Minibinder design against a bacterial quercetin 2,3-dioxygenase C-terminal cupin domain-containing protein

Target sequence: MRLLGSRDGRDGSISIHQDVNLYTAVLQEGETVSHALADKRVAWLQVVRGAVHLNDQMLTAGDGAAIAQESQITLQGASNDSEVLLFNMAA

Starting binder: NNGERIKIYSKKEQRKLIKEYKKKAKTPEEMEEIIKKLPPLMRAAAMRNQFAIFMGILEAILEEADN

All structures and binding effects here are inferred by computation, not observed in experiments.

1. The Ile57Val change is predicted to be neutral for binding. Both side chains reach from binder helix 4 to target Phe87, so isoleucine's extra carbon seems dispensable. The starting design remains the template, the best design so far, on which the next step builds.

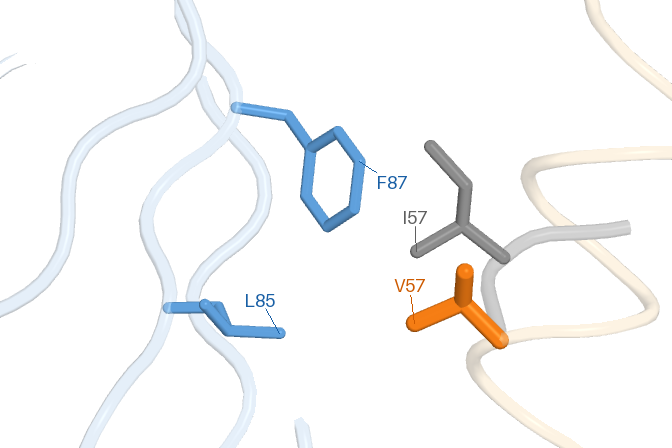
Ile57Val near target Leu85 and Phe87, with the old side chain gray, the new one orange and target residues blue. The close-ups each come from a single predicted structure, whose polar contacts are dashed; the text goes by what most predictions agree on, which may be fewer bonds.

2. The thing to know about Ile6Met, Asn49Lys and Met55Ala is that together they greatly strengthen the predicted interaction. In binder strand 1, the flexible methionine keeps isoleucine's hydrophobic contacts with target Leu54 and Ile67 and trades Glu70 for Asn55. Binder loop residue 49 loses a glancing touch on target Gln18, while position 55 has no stable contact either way. Elsewhere, binder Tyr9, Pro39 and Pro40 gain target Ala66, Trp44 and Val42, respectively. No single change can take the credit, and all three enter the template.

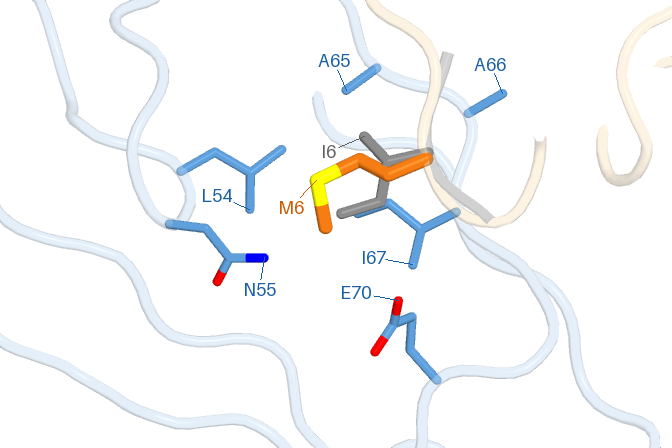
Ile6Met among target Leu54, Asn55, Ile67 and Glu70.

3. Benchmarked against the template, the Lys7Gly, Gln14Asn and Pro39Leu variant ranks far lower for predicted binding. It has no reliable pose, so only the old contacts offer clues. Binder Gln14 hydrogen-bonds to target Gln46 and the Gly62 backbone, which a shorter asparagine may not reach. Glycine may loosen the strand pairing with target Ala66, and leucine may disturb the loop resting on target Trp44.

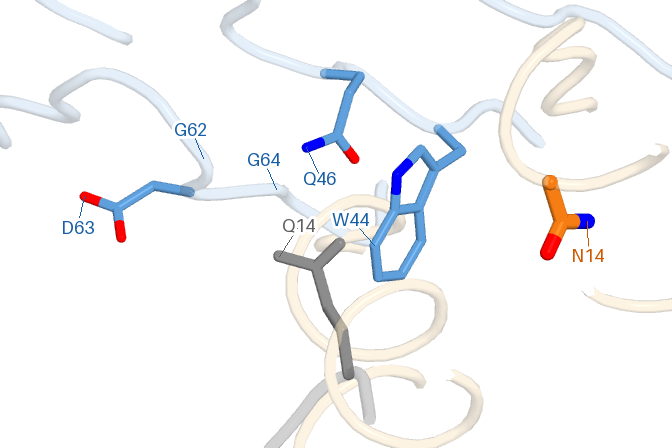
Gln14Asn laid onto the template's pose, near target Trp44, Gln46 and Gly62.

4. With Arg5Lys, Gln50Ser and Ile57Leu, predicted target binding is sharply diminished. Each changed residue keeps its partners, so the local contacts do not explain the drop. Several contacts gained in step 2 disappear, including binder Tyr9 with target Ala66 and binder Pro39 with target Trp44.

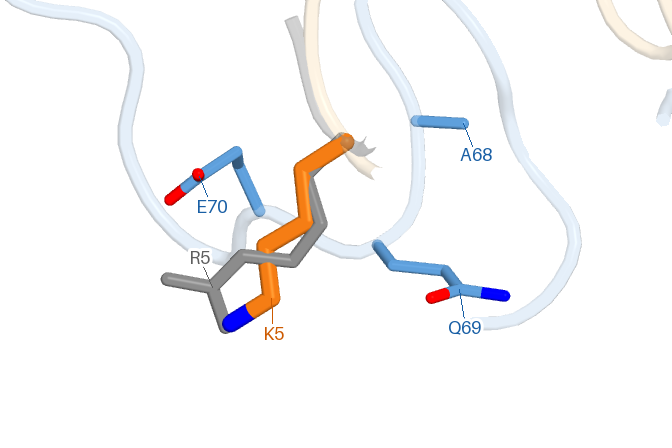
Arg5Lys beside target Ala68, Gln69 and Glu70.

5. The Leu41Asp, Leu58Val and Leu62Met changes are predicted to hurt binding badly. No trustworthy pose emerges. In the template, Leu41 of binder helix 3 nestles among target Val42, Ala43, Trp44, Phe87 and Met89, where burying a charge is probably costly. The other changes may disturb helix 4, where binder Leu58 meets target Trp44 and Gln46 and binder Leu62 meets target Gly62.

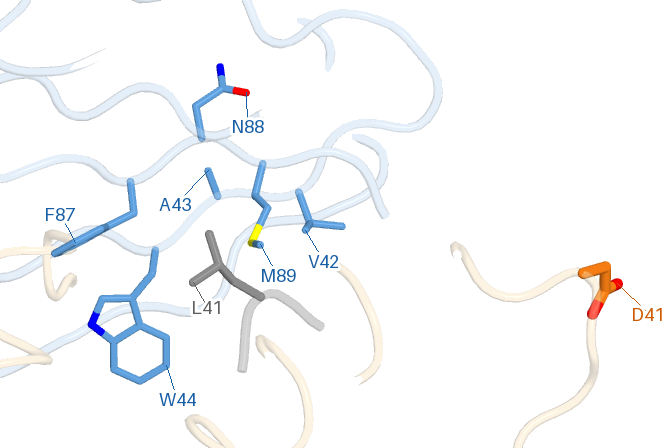
Leu41Asp laid onto the template's pose, among target Val42, Trp44, Phe87 and Met89.

6. The thing to know about Lys11Arg is that it greatly weakens the modelled interaction. Either residue in binder helix 1 carries a positive charge and lies against target Gly62. The contacts leave this loss unexplained.

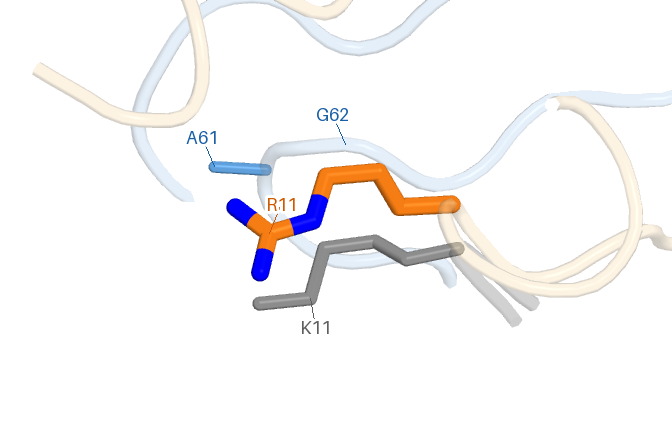
Lys11Arg beside target Ala61 and Gly62.

7. Against the template, the Lys11Arg, Leu41Ala and Ile61Val variant ranks lower for predicted binding. Binder Ala41 retains only target Trp44 from leucine's broad patch, suggesting it is too small, and binder Ala44 and Ala45 lose target Ala91 and Met89. Binder Arg11 and Val61 keep their predecessors' contacts. Why the drop is milder than with Lys11Arg alone is unclear.

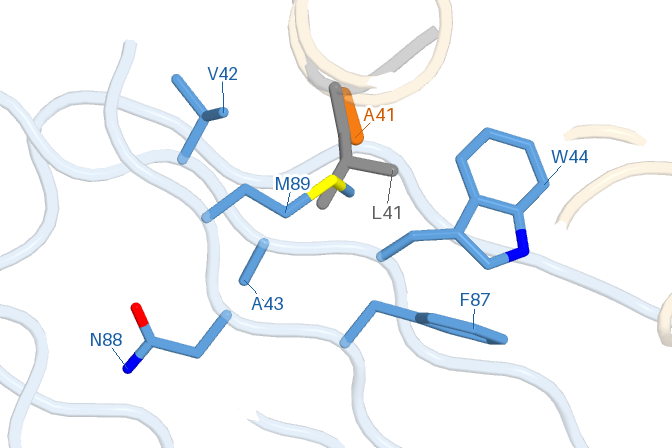
Leu41Ala among target Val42, Trp44, Phe87 and Met89.

8. In the Phe54Leu mutant, computed target binding is greatly diminished. The phenylalanine in binder helix 4 sits against target Trp44 and Phe87, whereas leucine touches Ile16 instead. Binder Leu41 also loses target Val42 and Ala43. The ring probably fits the target's aromatic surface and helps seat its neighbours.

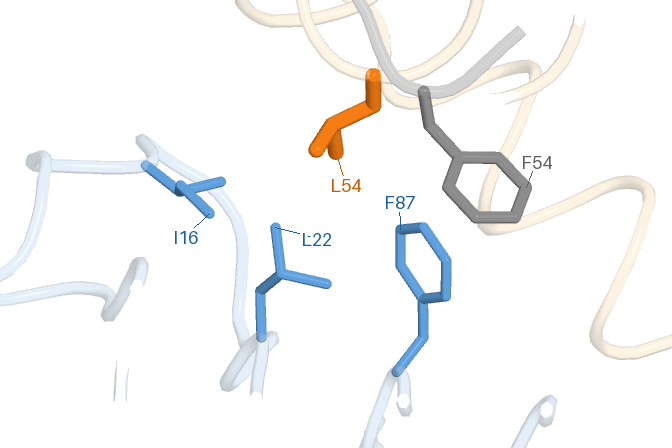
Phe54Leu near target Ile16, Leu22 and Phe87, with the old binder laid onto the new pose.

9. The Arg5Lys, Ile8Tyr and Ser10Asp changes are together neutral for predicted binding. In binder strand 1, the larger Tyr8 keeps target Gln57 and Leu59 and adds Leu54 and Ala65, while binder Tyr9 loses target Ala66. Binder Lys5 preserves the backbone hydrogen bond to target Ala68, and position 10 still only grazes target Asp63. The added packing brings no net gain, and the template stays.

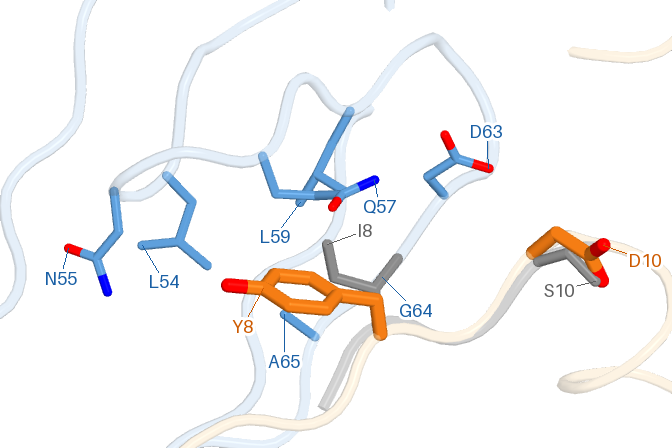
Ile8Tyr and Ser10Asp near target Leu54, Gln57, Leu59, Asp63 and Ala65.

10. The thing to know about Ile61Glu is that it severely weakens the predicted interaction. Isoleucine in binder helix 4 covers target Gln46 and Val48, but glutamate keeps only Val48. The pose shifts, and binder Pro39 and Pro40 leave target Trp44 and Val42. A carboxylate probably fits poorly where a compact nonpolar group sat.

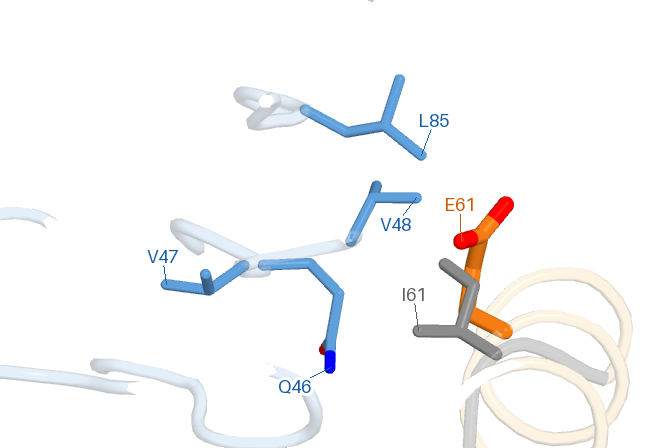
Ile61Glu near target Gln46, Val48 and Leu85.

11. Compared with the template, the Lys7Ser, Tyr9Met and Leu62Phe variant ranks far lower for computed binding. The binder strand keeps its backbone hydrogen bonds to target Ala66 and Gly64, and binder Phe62 still meets target Gly62. Binder Met9, however, holds target Trp44 without reaching Ala66, and binder Pro40 loses target Val42 and Ala68. The missing tyrosine ring may matter, though it is not tested alone.

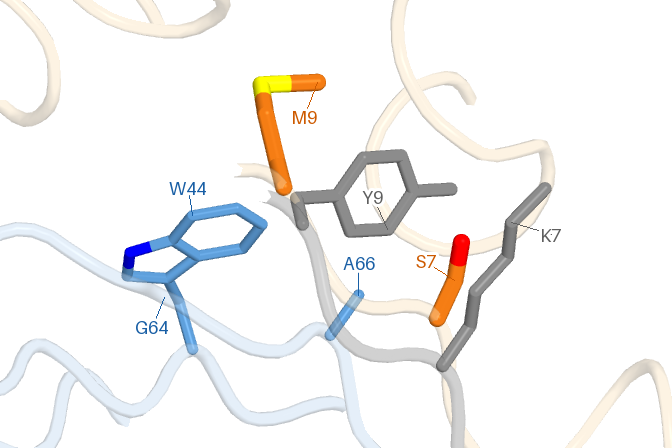
Tyr9Met and Lys7Ser beside target Trp44, Gly64 and Ala66.

12. With Met6Ile, Met42Glu and Ala65Asp, expected target binding is much diminished. Binder position 6 reverts, exchanging target Asn55 for Glu70. Binder residues 42 and 65 lose target Trp44 and Ala61, respectively, and the pose moves. The new acidic groups plausibly prefer water to these nonpolar partners.

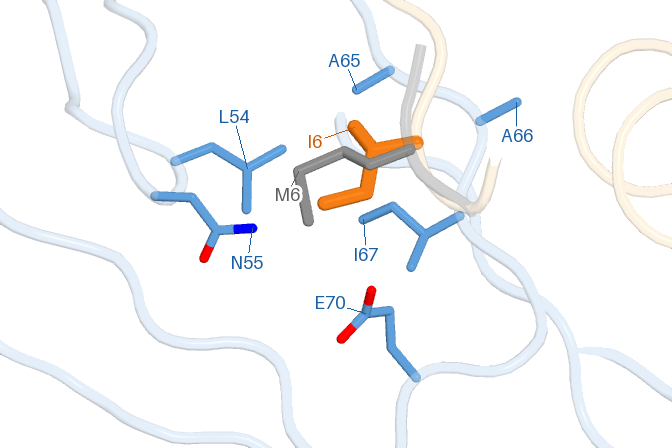
Met6Ile among target Leu54, Asn55, Ile67 and Glu70.

13. The Arg5Ile, Ile8Leu and Phe54Trp changes are predicted to hurt binding severely. The binder cannot be placed reliably, so explanations are tentative. Tryptophan may crowd target Trp44 and Phe87, isoleucine removes a positive charge beside target Glu70, and leucine alters the shape facing target Gln57 and Leu59.

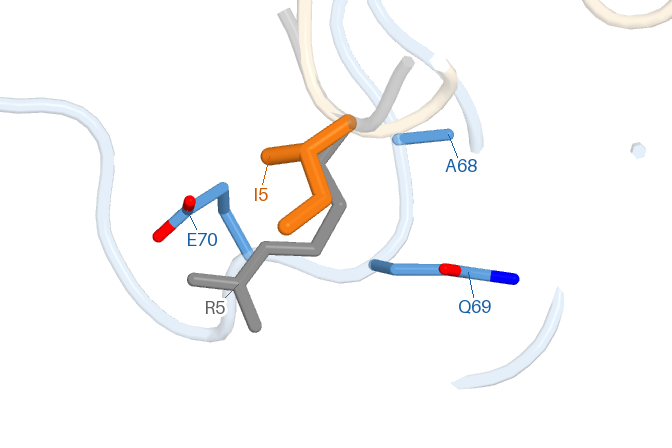
Arg5Ile beside target Ala68, Gln69 and Glu70.

14. The thing to know about Arg5Lys, Ala45Gln and Leu58Glu is that they greatly weaken the computed interaction. Binder Lys5 keeps the old contacts, but residue 45 moves from target Met89 to Trp44, and residue 58 leaves target Trp44 and Gln46 for Phe87. In the shifted pose, binder Gln14 loses its hydrogen bond to target Gln46. Added bulk and charge near the target's aromatic rings may be responsible.

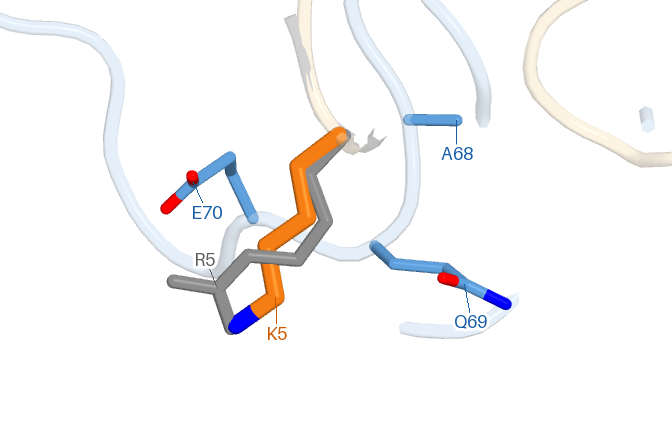
Arg5Lys near target Ala68, Gln69 and Glu70.

15. Benchmarked against the template, the Met31Arg variant ranks higher for predicted binding. Neither side chain, in binder helix 2, makes lasting contact with the target, so contacts do not explain the gain. Arginine might favor the binder's own fold or overall charge. The change joins the template.

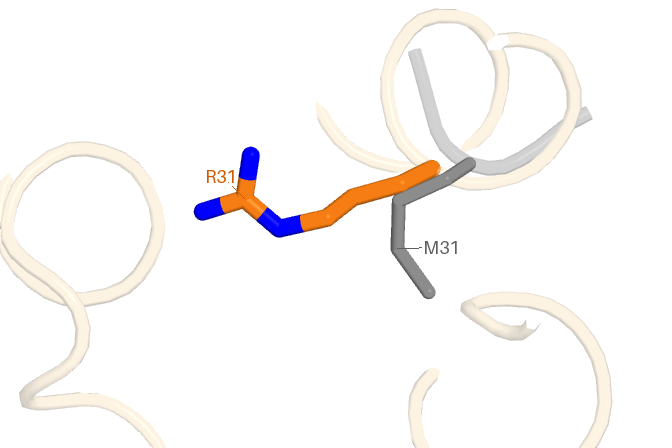
Met31Arg, with no target residue close enough to draw.

16. With Ala44Val, Phe54Leu and Ile61Glu, modelled target binding is sharply diminished. Binder Val44 keeps target Met89 but trades Ala91 for Phe87. Binder Leu54 leaves target Trp44 and Phe87 for Ile14, binder Glu61 loses target Gln46, and the pose shifts. The latter two changes are each damaging alone, so valine's own effect is unknown.

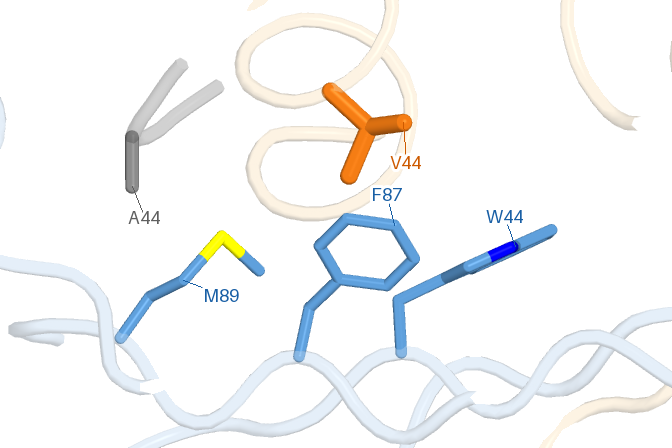
Ala44Val near target Trp44, Phe87 and Met89, with the old binder laid onto the new pose.

17. The Ile61Trp change is predicted to hurt binding badly. Tryptophan keeps target Val48 but exchanges Gln46 for Leu85. The binder shifts, its Tyr9 and Pro39 losing target Ala66 and Trp44. Taken with step 10, this suggests that size matters here as well as nonpolar character.

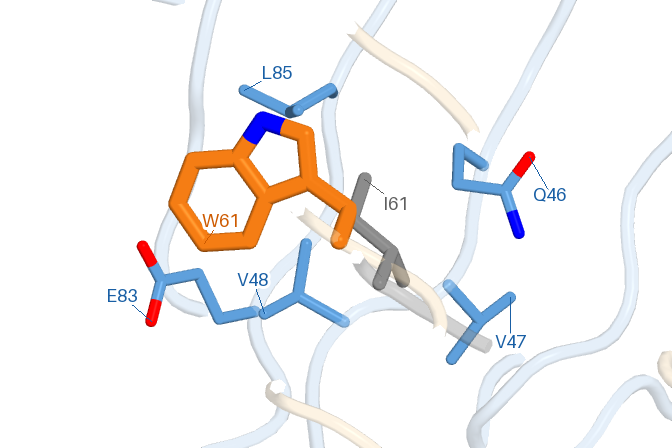
Ile61Trp near target Gln46, Val48, Glu83 and Leu85.

18. The thing to know about Ala44Trp, Arg48Ile and Gln50Ser is that they greatly weaken the predicted interaction. Binder Arg48 hydrogen-bonds to the backbone of target Ala90 and Ala91, while isoleucine, lacking side-chain donors, touches target Gln18 instead. The binder's new tryptophan reaches target Gln18 and Val20 as well as Met89, and binder Ser50 loses target Gln18. Lost hydrogen bonds and added bulk may both contribute.

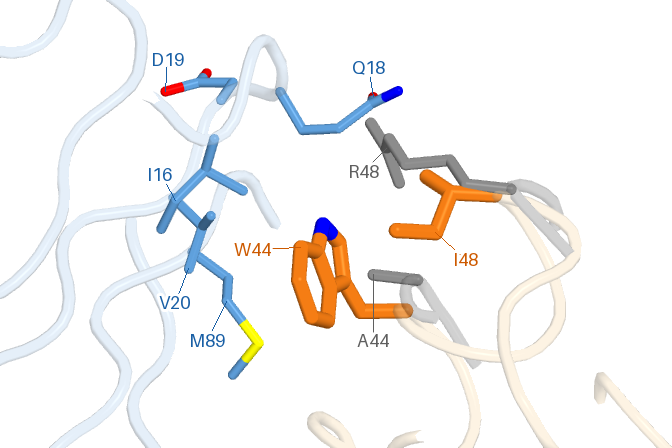
Ala44Trp and Arg48Ile near target Gln18, Val20 and Met89, with the old binder laid onto the new pose.

The best design is the template from step 15, carrying Ile6Met, Met31Arg, Asn49Lys and Met55Ala. Its predicted binding is far better than the starting design's, and its interface is modelled with confidence.

Final binder: NNGERMKIYSKKEQRKLIKEYKKKAKTPEEREEIIKKLPPLMRAAAMRKQFAIFAGILEAILEEADN

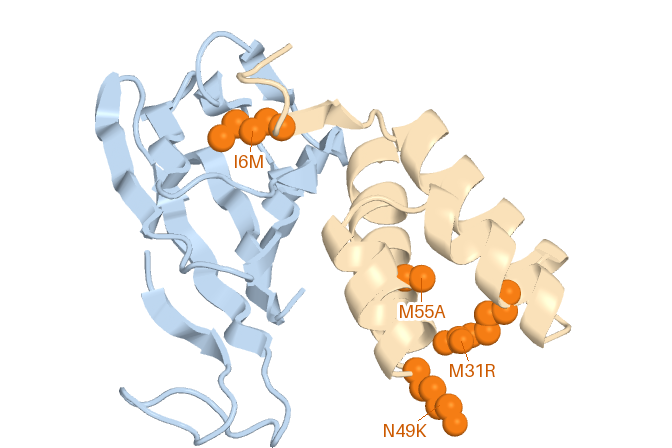
The final complex, with the target pale blue, the binder pale orange and side chains that differ from the start as orange spheres.

The predictions favor a binder whose Arg5, Lys7 and Tyr9 pair through backbone hydrogen bonds with target Ala68, Ala66 and Gly64. Beside them, binder Met6 covers target Leu54 and Ile67, although its benefit appears only together with Lys49 and Ala55. The target's hydrophobic surface around Trp44, Phe87 and Met89 appears to want binder Leu41 and Phe54, supported by Tyr9, Pro39, Met42 and Leu58, with small residues at 44 and 45. Compact nonpolar side chains suit binder positions 57 and 61.

The predictions also favor keeping the hydrogen bonds of binder Gln14 and Arg48, lysine at 11, and arginine at 31, away from the interface. Single changes argue against arginine at 11, leucine at 54, and glutamate or tryptophan at 61. Combined changes suggest, less directly, avoiding acidic residues at binder positions 41, 42, 58 and 65.